Target, a DUF2190 domain-containing protein from Caulobacter: MTIYSEARAAAIRLLAPVGSNPDAAGQVATLTYQPAGVYDPTTGGVTSPAPVVQTISGVEKAIKVDRVNGTTILAGDSEFVMSPVTTSGADVQLPDDLPLQATLELADGTVKAVVGPLQPKRPAGLLISATLQLRGAS

Starting minibinder: SKKEVFKEMVEVIENLQENKEEMSDEEFREELKDEFEEVFDENGGFFAILRKVFIKALKSDVSPEDFDEFLDIMKEILEYIAN

Predicted complex (target, then binder):
Amino acid sequence: MTIYSEARAAAIRLLAPVGSNPDAAGQVATLTYQPAGVYDPTTGGVTSPAPVVQTISGVEKAIKVDRVNGTTILAGDSEFVMSPVTTSGADVQLPDDLPLQATLELADGTVKAVVGPLQPKRPAGLLISATLQLRGAS
Amino acid sequence: SKKEVFKEMVEVIENLQENKEEMSDEEFREELKDEFEEVFDENGGFFAILRKVFIKALKSDVSPEDFDEFLDIMKEILEYIAN
Repeated sequence: MTIYSEARAAAIRLLAPVGSNPDAAGQVATLTYQPAGVYDPTTGGVTSPAPVVQTISGVEKAIKVDRVNGTTILAGDSEFVMSPVTTSGADVQLPDDLPLQATLELADGTVKAVVGPLQPKRPAGLLISATLQLRGAS
Repeated sequence: SKKEVFKEMVEVIENLQENKEEMSDEEFREELKDEFEEVFDENGGFFAILRKVFIKALKSDVSPEDFDEFLDIMKEILEYIAN
């Protein structure tokens, strides 16, 4: 048993949806991403898998002004620190590559683009949390 | 309140990290242990899971690098939920 398995248990409890346990601080959100297309040598074309849709939980925080650089981090960007499990308790499926065309729908119905590289915290191969950089459409 | 306890834990971590170069790894962990035990004792049993996680980590044989990574991960989570 590593200290990272204890950190994961704490992250699951703290980032769970508010109301699901006494310590939970998270909001429910819906993560959608489009997996990479698959080449089909029979047709010579690319077959697109169905989008992956997962109900997750976590906490959003505005990015501090001193981190804004005008290129990769824009004013108004936020970060969402997500639990390593879905709201049903299954391991979150995160792609090996950065997700393209990924979105996060927040609890209030606001939909934001997931931008930049995915930032998993996966010490020793154990996912403890991941951070999504979010950018509003407007 | 719970948010105030989380903020205090983050502050303890940050203050000790600022002075980390002036401490051995053993001194750093012992100071952190003393500060966290004070925070947990002042706030009763509502944080039993967090107490368990931090005290177990502080008593572990993990490398300084693994302990630092554990602290950084936990600090980030606590910081986000405290606001």

The site spans a helical stretch of the target from I3 to L15, a loop carrying P22 and D23, and a neighbouring patch including K61, V81 and K121. The binder meets it mainly with helices 3 and 4. All structures and outcomes here are computed, and none has been checked by experiment.

## Mutant 1: K2A

Problem: Binder K2, in helix 1, hydrogen-bonds to the backbone of target P22. If built, would K2A be expected to outbind the starting design?

Solution: Probably not; they would be even. Alanine makes no lasting target contact, which suggests the hydrogen bond is dispensable. The starting sequence remains the working design.

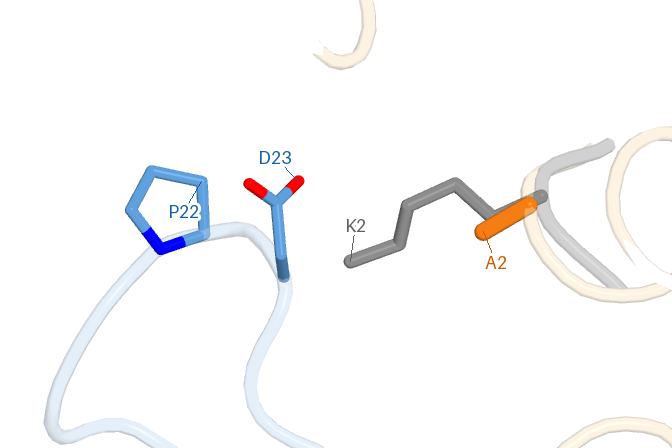
K2A near target P22 and D23, with the old side chain gray, the new one orange and target residues blue. Each close-up shows one of several predicted models, with close polar atoms joined by dashes; the text goes by what most predictions agree on, which may be fewer bonds.

## Mutant 2: Y80T

Problem: Binder Y80, in helix 4, lies against target K61, E79 and V81 and hydrogen-bonds to that E79. Is Y80T predicted to bind better?

Solution: Yes, it is predicted to be better. Threonine nestles against target V59, K61 and V81 and hydrogen-bonds to K61, which also gains a salt bridge with binder E76. A compact side chain probably fits this surface more easily. Y80T joins the working design.

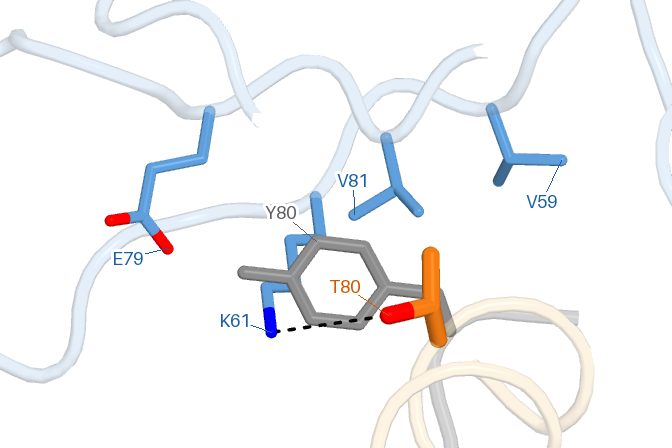
Y80T with target V59, K61, E79 and V81.

## Mutant 3: E76F

Problem: Binder E76, in helix 4, forms salt bridges with target K61 and K121 and a hydrogen bond with T131. Is predicted binding preserved in E76F?

Solution: Yes, essentially. Phenylalanine rests on target V81 and K121, and this packing may offset the lost polar bonds. E76 stays.

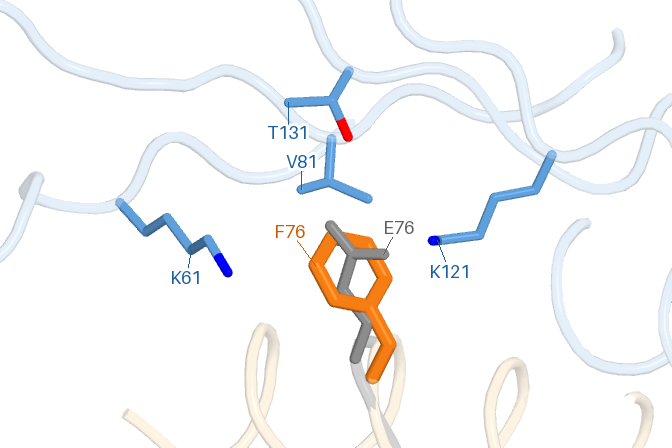
E76F with target K61, V81, K121 and T131.

## Mutant 4: A57F

Problem: Binder A57, in helix 3, touches target I3. Does A57F weaken or strengthen modelled binding?

Solution: It weakens it in the model. The ring still meets I3, but binder D66 loses its backbone hydrogen bond to target Y4. The extra bulk probably shifts the binder, despite added packing elsewhere on target L14. A57 stays.

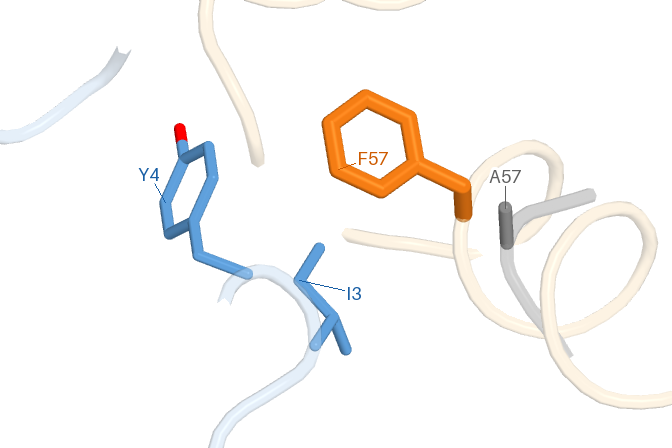
A57F with target I3 and Y4.

## Mutant 5: K2M

Problem: In the working design, binder K2 bonds to the backbone of target P22 and forms a salt bridge with D23. How does K2M change predicted binding?

Solution: It leaves the prediction as is. Methionine merely leans on target D23, so the charge appears optional. The mutation is set aside.

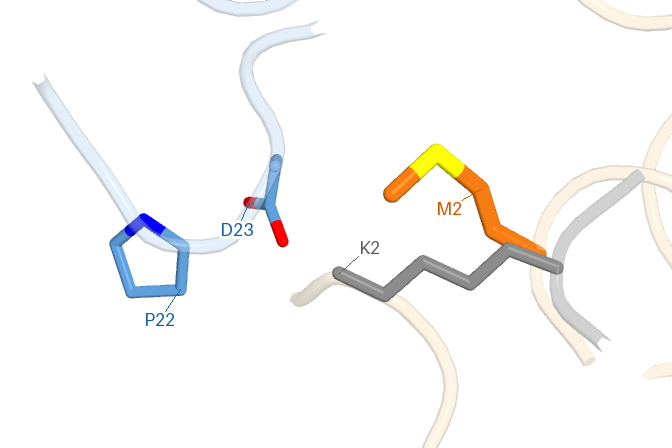
K2M with target P22 and D23.

## Mutant 6: E69Q

Problem: Binder E69, in helix 4, only grazes target Y4 and P123. Should we expect E69Q to bind worse than the working design?

Solution: No, about the same. Glutamine adds a hydrogen bond to target Y4, perhaps worth little where water competes for it. E69 stays.

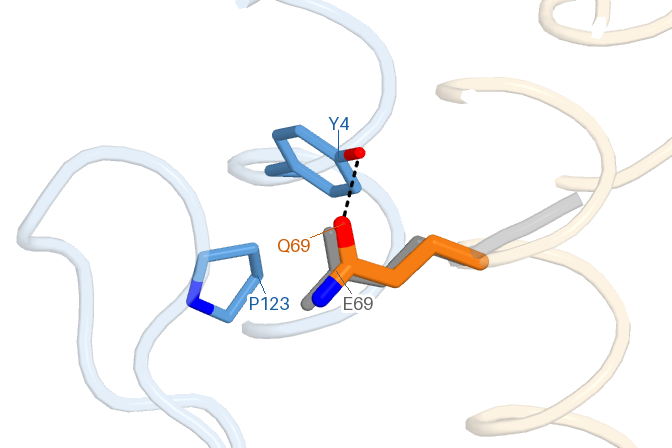
E69Q with target Y4 and P123.

## Mutant 7: D66E

Problem: Binder D66, in helix 4, packs against target Y4 and hydrogen-bonds to it through both backbone and side chain. Would D66E be expected to beat the working design?

Solution: Probably not; they would be level. Only the backbone bond survives, suggesting that the side-chain contacts contribute little. D66 stays.

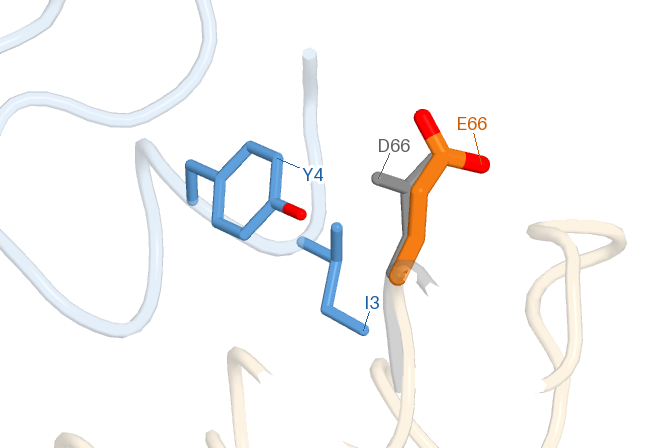
D66E with target I3 and Y4.

## Mutant 8: K2R

Problem: Binder K2 reaches the backbone of target P22 and the charge of D23. Is K2R predicted to be the better binder?

Solution: No, it is predicted to be comparable. Arginine keeps both bonds and adds packing on D23. With alanine and methionine also neutral, this position seems to matter little. K2 stays.

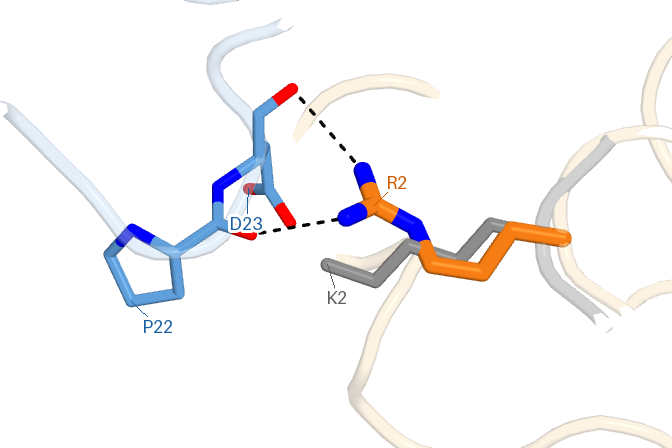
K2R with target P22 and D23.

## Mutant 9: T80V

Problem: Binder T80 sits against target V59, K61 and V81, hydrogen-bonding to K61. Does T80V preserve predicted binding?

Solution: Yes, essentially. Valine keeps the packing without the hydrogen bond, and target K61 switches its salt bridge from binder E76 to binder E79. Threonine's advantage over tyrosine therefore probably comes from its small, branched shape. T80 stays.

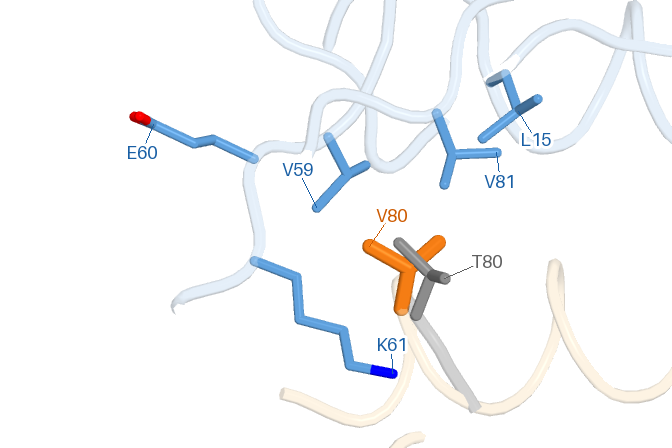
T80V with target V59, K61 and V81.

## Mutant 10: I49V

Problem: Binder I49, in helix 3, rests on target A10 and R13. Is I49V predicted to weaken or strengthen binding?

Solution: Neither; the prediction holds steady. Valine keeps R13 but loses A10, and binder A57 slips off target I3. A shorter hydrophobic side chain apparently suffices. I49 stays.

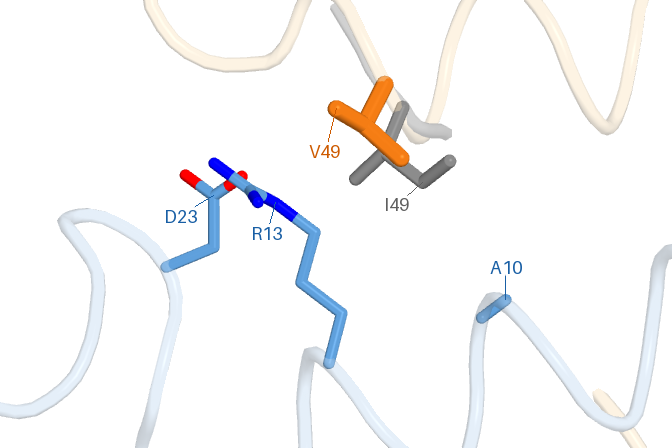
I49V with target A10, R13 and D23.

## Mutant 11: F6Y

Problem: Binder F6, in helix 1, just brushes target L14. What does F6Y do to modelled binding?

Solution: It boosts it in the model. Tyrosine also only brushes L14, while far away binder E79 gains a salt bridge with target K64. These contacts do not clearly explain the gain. F6Y joins the working design.

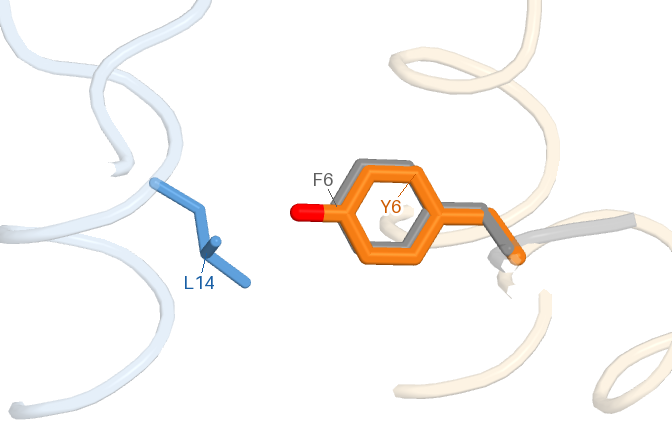
F6Y with target L14.

## Mutant 12: V53D

Problem: Binder V53, in helix 3, packs against target E6. Is V53D expected to bind worse than the working design?

Solution: Yes, worse is the prediction. Aspartate puts a negative charge beside E6, and repulsion probably displaces the binder. Some contacts form around target L14 and D23, but binder I49 leaves target A10 and binder D66 loses its backbone bond to target Y4. V53 stays.

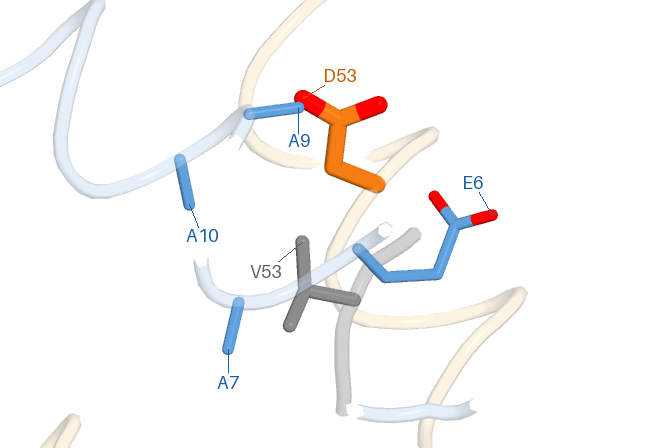
V53D with target E6, A7, A9 and A10.

## Mutant 13: F70M

Problem: Binder F70, in helix 4, covers target I3 and A7. If built, would F70M be expected to outdo the working design?

Solution: Probably not; it would fall short. Methionine reaches I3 but not A7, and binder I49 and V53 lose their packing on target A10 and E6, respectively. The broad, rigid ring likely seats the target helix better than a flexible chain. F70 stays.

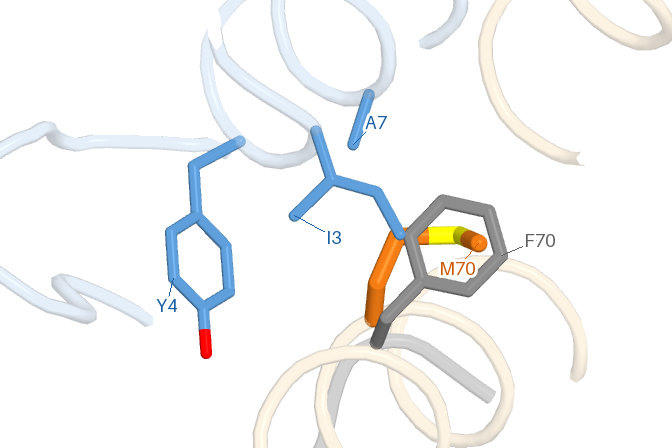
F70M with target I3, Y4 and A7.

## Mutant 14: I49K

Problem: Binder I49 lies on target A10 and R13. Is I49K predicted to bind better?

Solution: No, it is predicted to be worse. Lysine keeps only R13. Valine lost A10 without penalty, so the likelier cause is a positive charge placed beside the target's arginine. I49 stays.

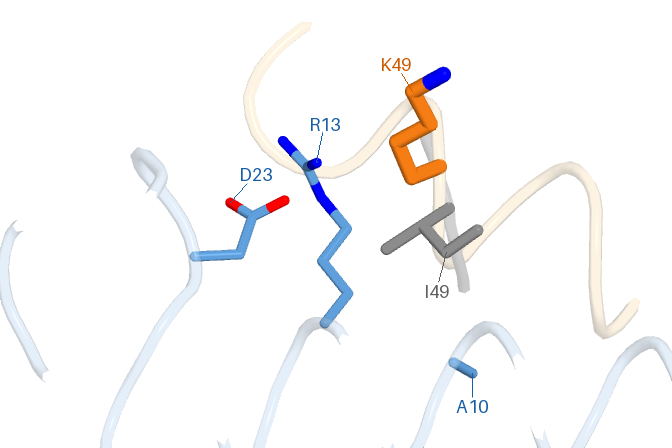
I49K with target A10, R13 and D23.

## Mutant 15: I77N

Problem: Binder I77, in helix 4, sits on target A11. Is predicted binding preserved in I77N?

Solution: No, it is reduced. Asparagine only skims target A11, V81, I128 and S129, and the binder's salt bridges to target K61 and K64 disappear. A polar amide probably suits this largely hydrophobic spot poorly. I77 stays.

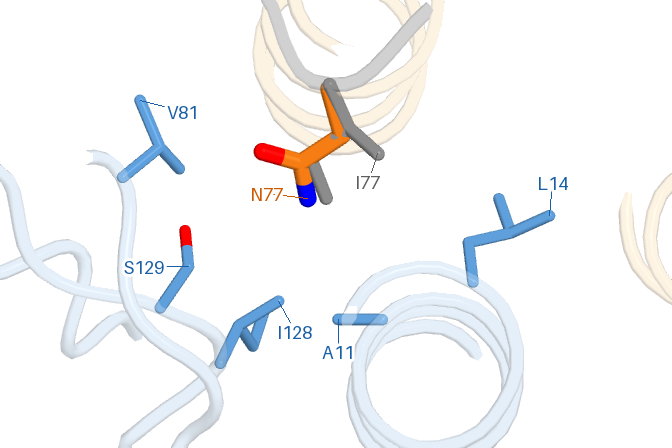
I77N with target A11, L14, V81, I128 and S129.

## Mutant 16: F46L

Problem: Binder F46, in a loop, hardly reaches target D23. Does F46L weaken or strengthen computed binding?

Solution: Neither; it is steady. Leucine is similarly peripheral, so there is probably little to gain or lose. F46 stays.

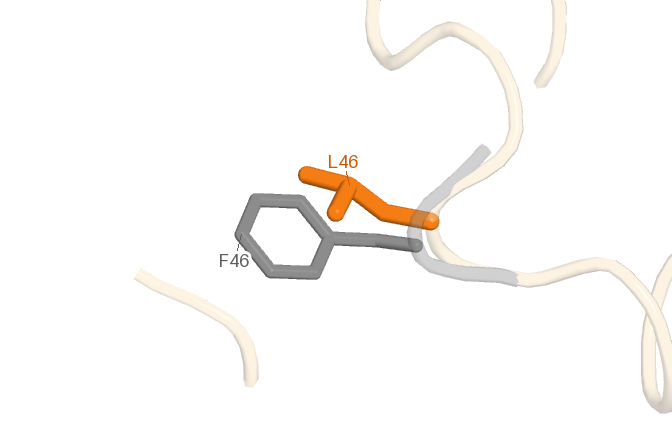
F46L, with no target residue close enough to be drawn.

## Mutant 17: F67W

Problem: Binder F67, in helix 4, has no persistent contact with the target. How does F67W change predicted binding?

Solution: It leaves the prediction unchanged. Tryptophan finds no lasting contact either. Binder E79 loses its salt bridge to target K64, which suggests that bridge is dispensable. F67 stays.

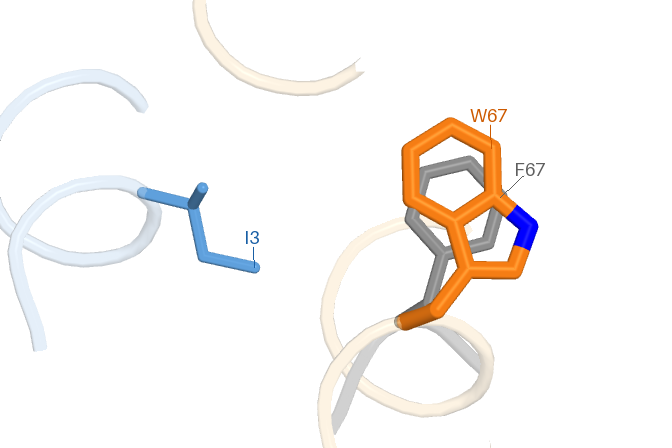
F67W with target I3.

## The resulting design

The best design carries Y80T and F6Y. It is predicted to bind far better than the start, and its modelled interface is confident.

Final sequence: SKKEVYKEMVEVIENLQENKEEMSDEEFREELKDEFEEVFDENGGFFAILRKVFIKALKSDVSPEDFDEFLDIMKEILETIAN

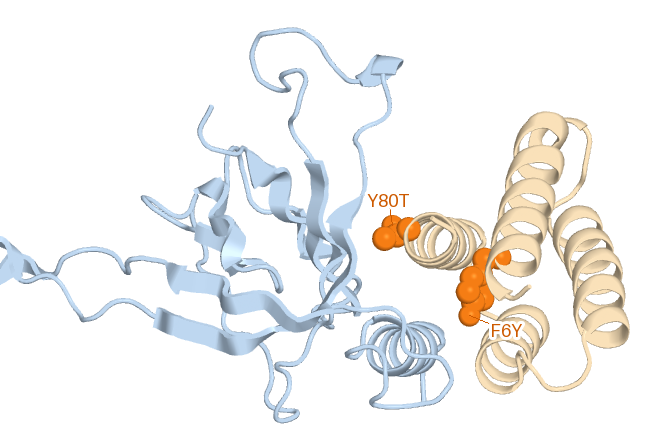
The whole final complex, with the target pale blue, the binder pale orange and side chains that differ from the start as orange spheres.

## What this target wants

The predictions favor hydrophobic packing along the target's first helix. On the binder, that means an aromatic ring at 70 over target I3 and A7, isoleucine at 77 on A11, a small residue at 57 beside I3, valine at 53 against E6, and isoleucine or valine at 49 against R13. Binder 80 does best with compact threonine or valine against target V59, K61 and V81. Tyrosine is favored over phenylalanine at binder 6, for unclear reasons.

Binder K56, V62, I73, M74 and I81 also line the interface but were not varied. The polar side-chain contacts of binder 2, 66 and 76 look replaceable, and the substitutions tried at 46, 67 and 69 make little predicted difference.

The models argue against like charges beside target E6 or R13, bulky rings at binder 57 or 80, a flexible methionine at 70, and a polar amide at 77.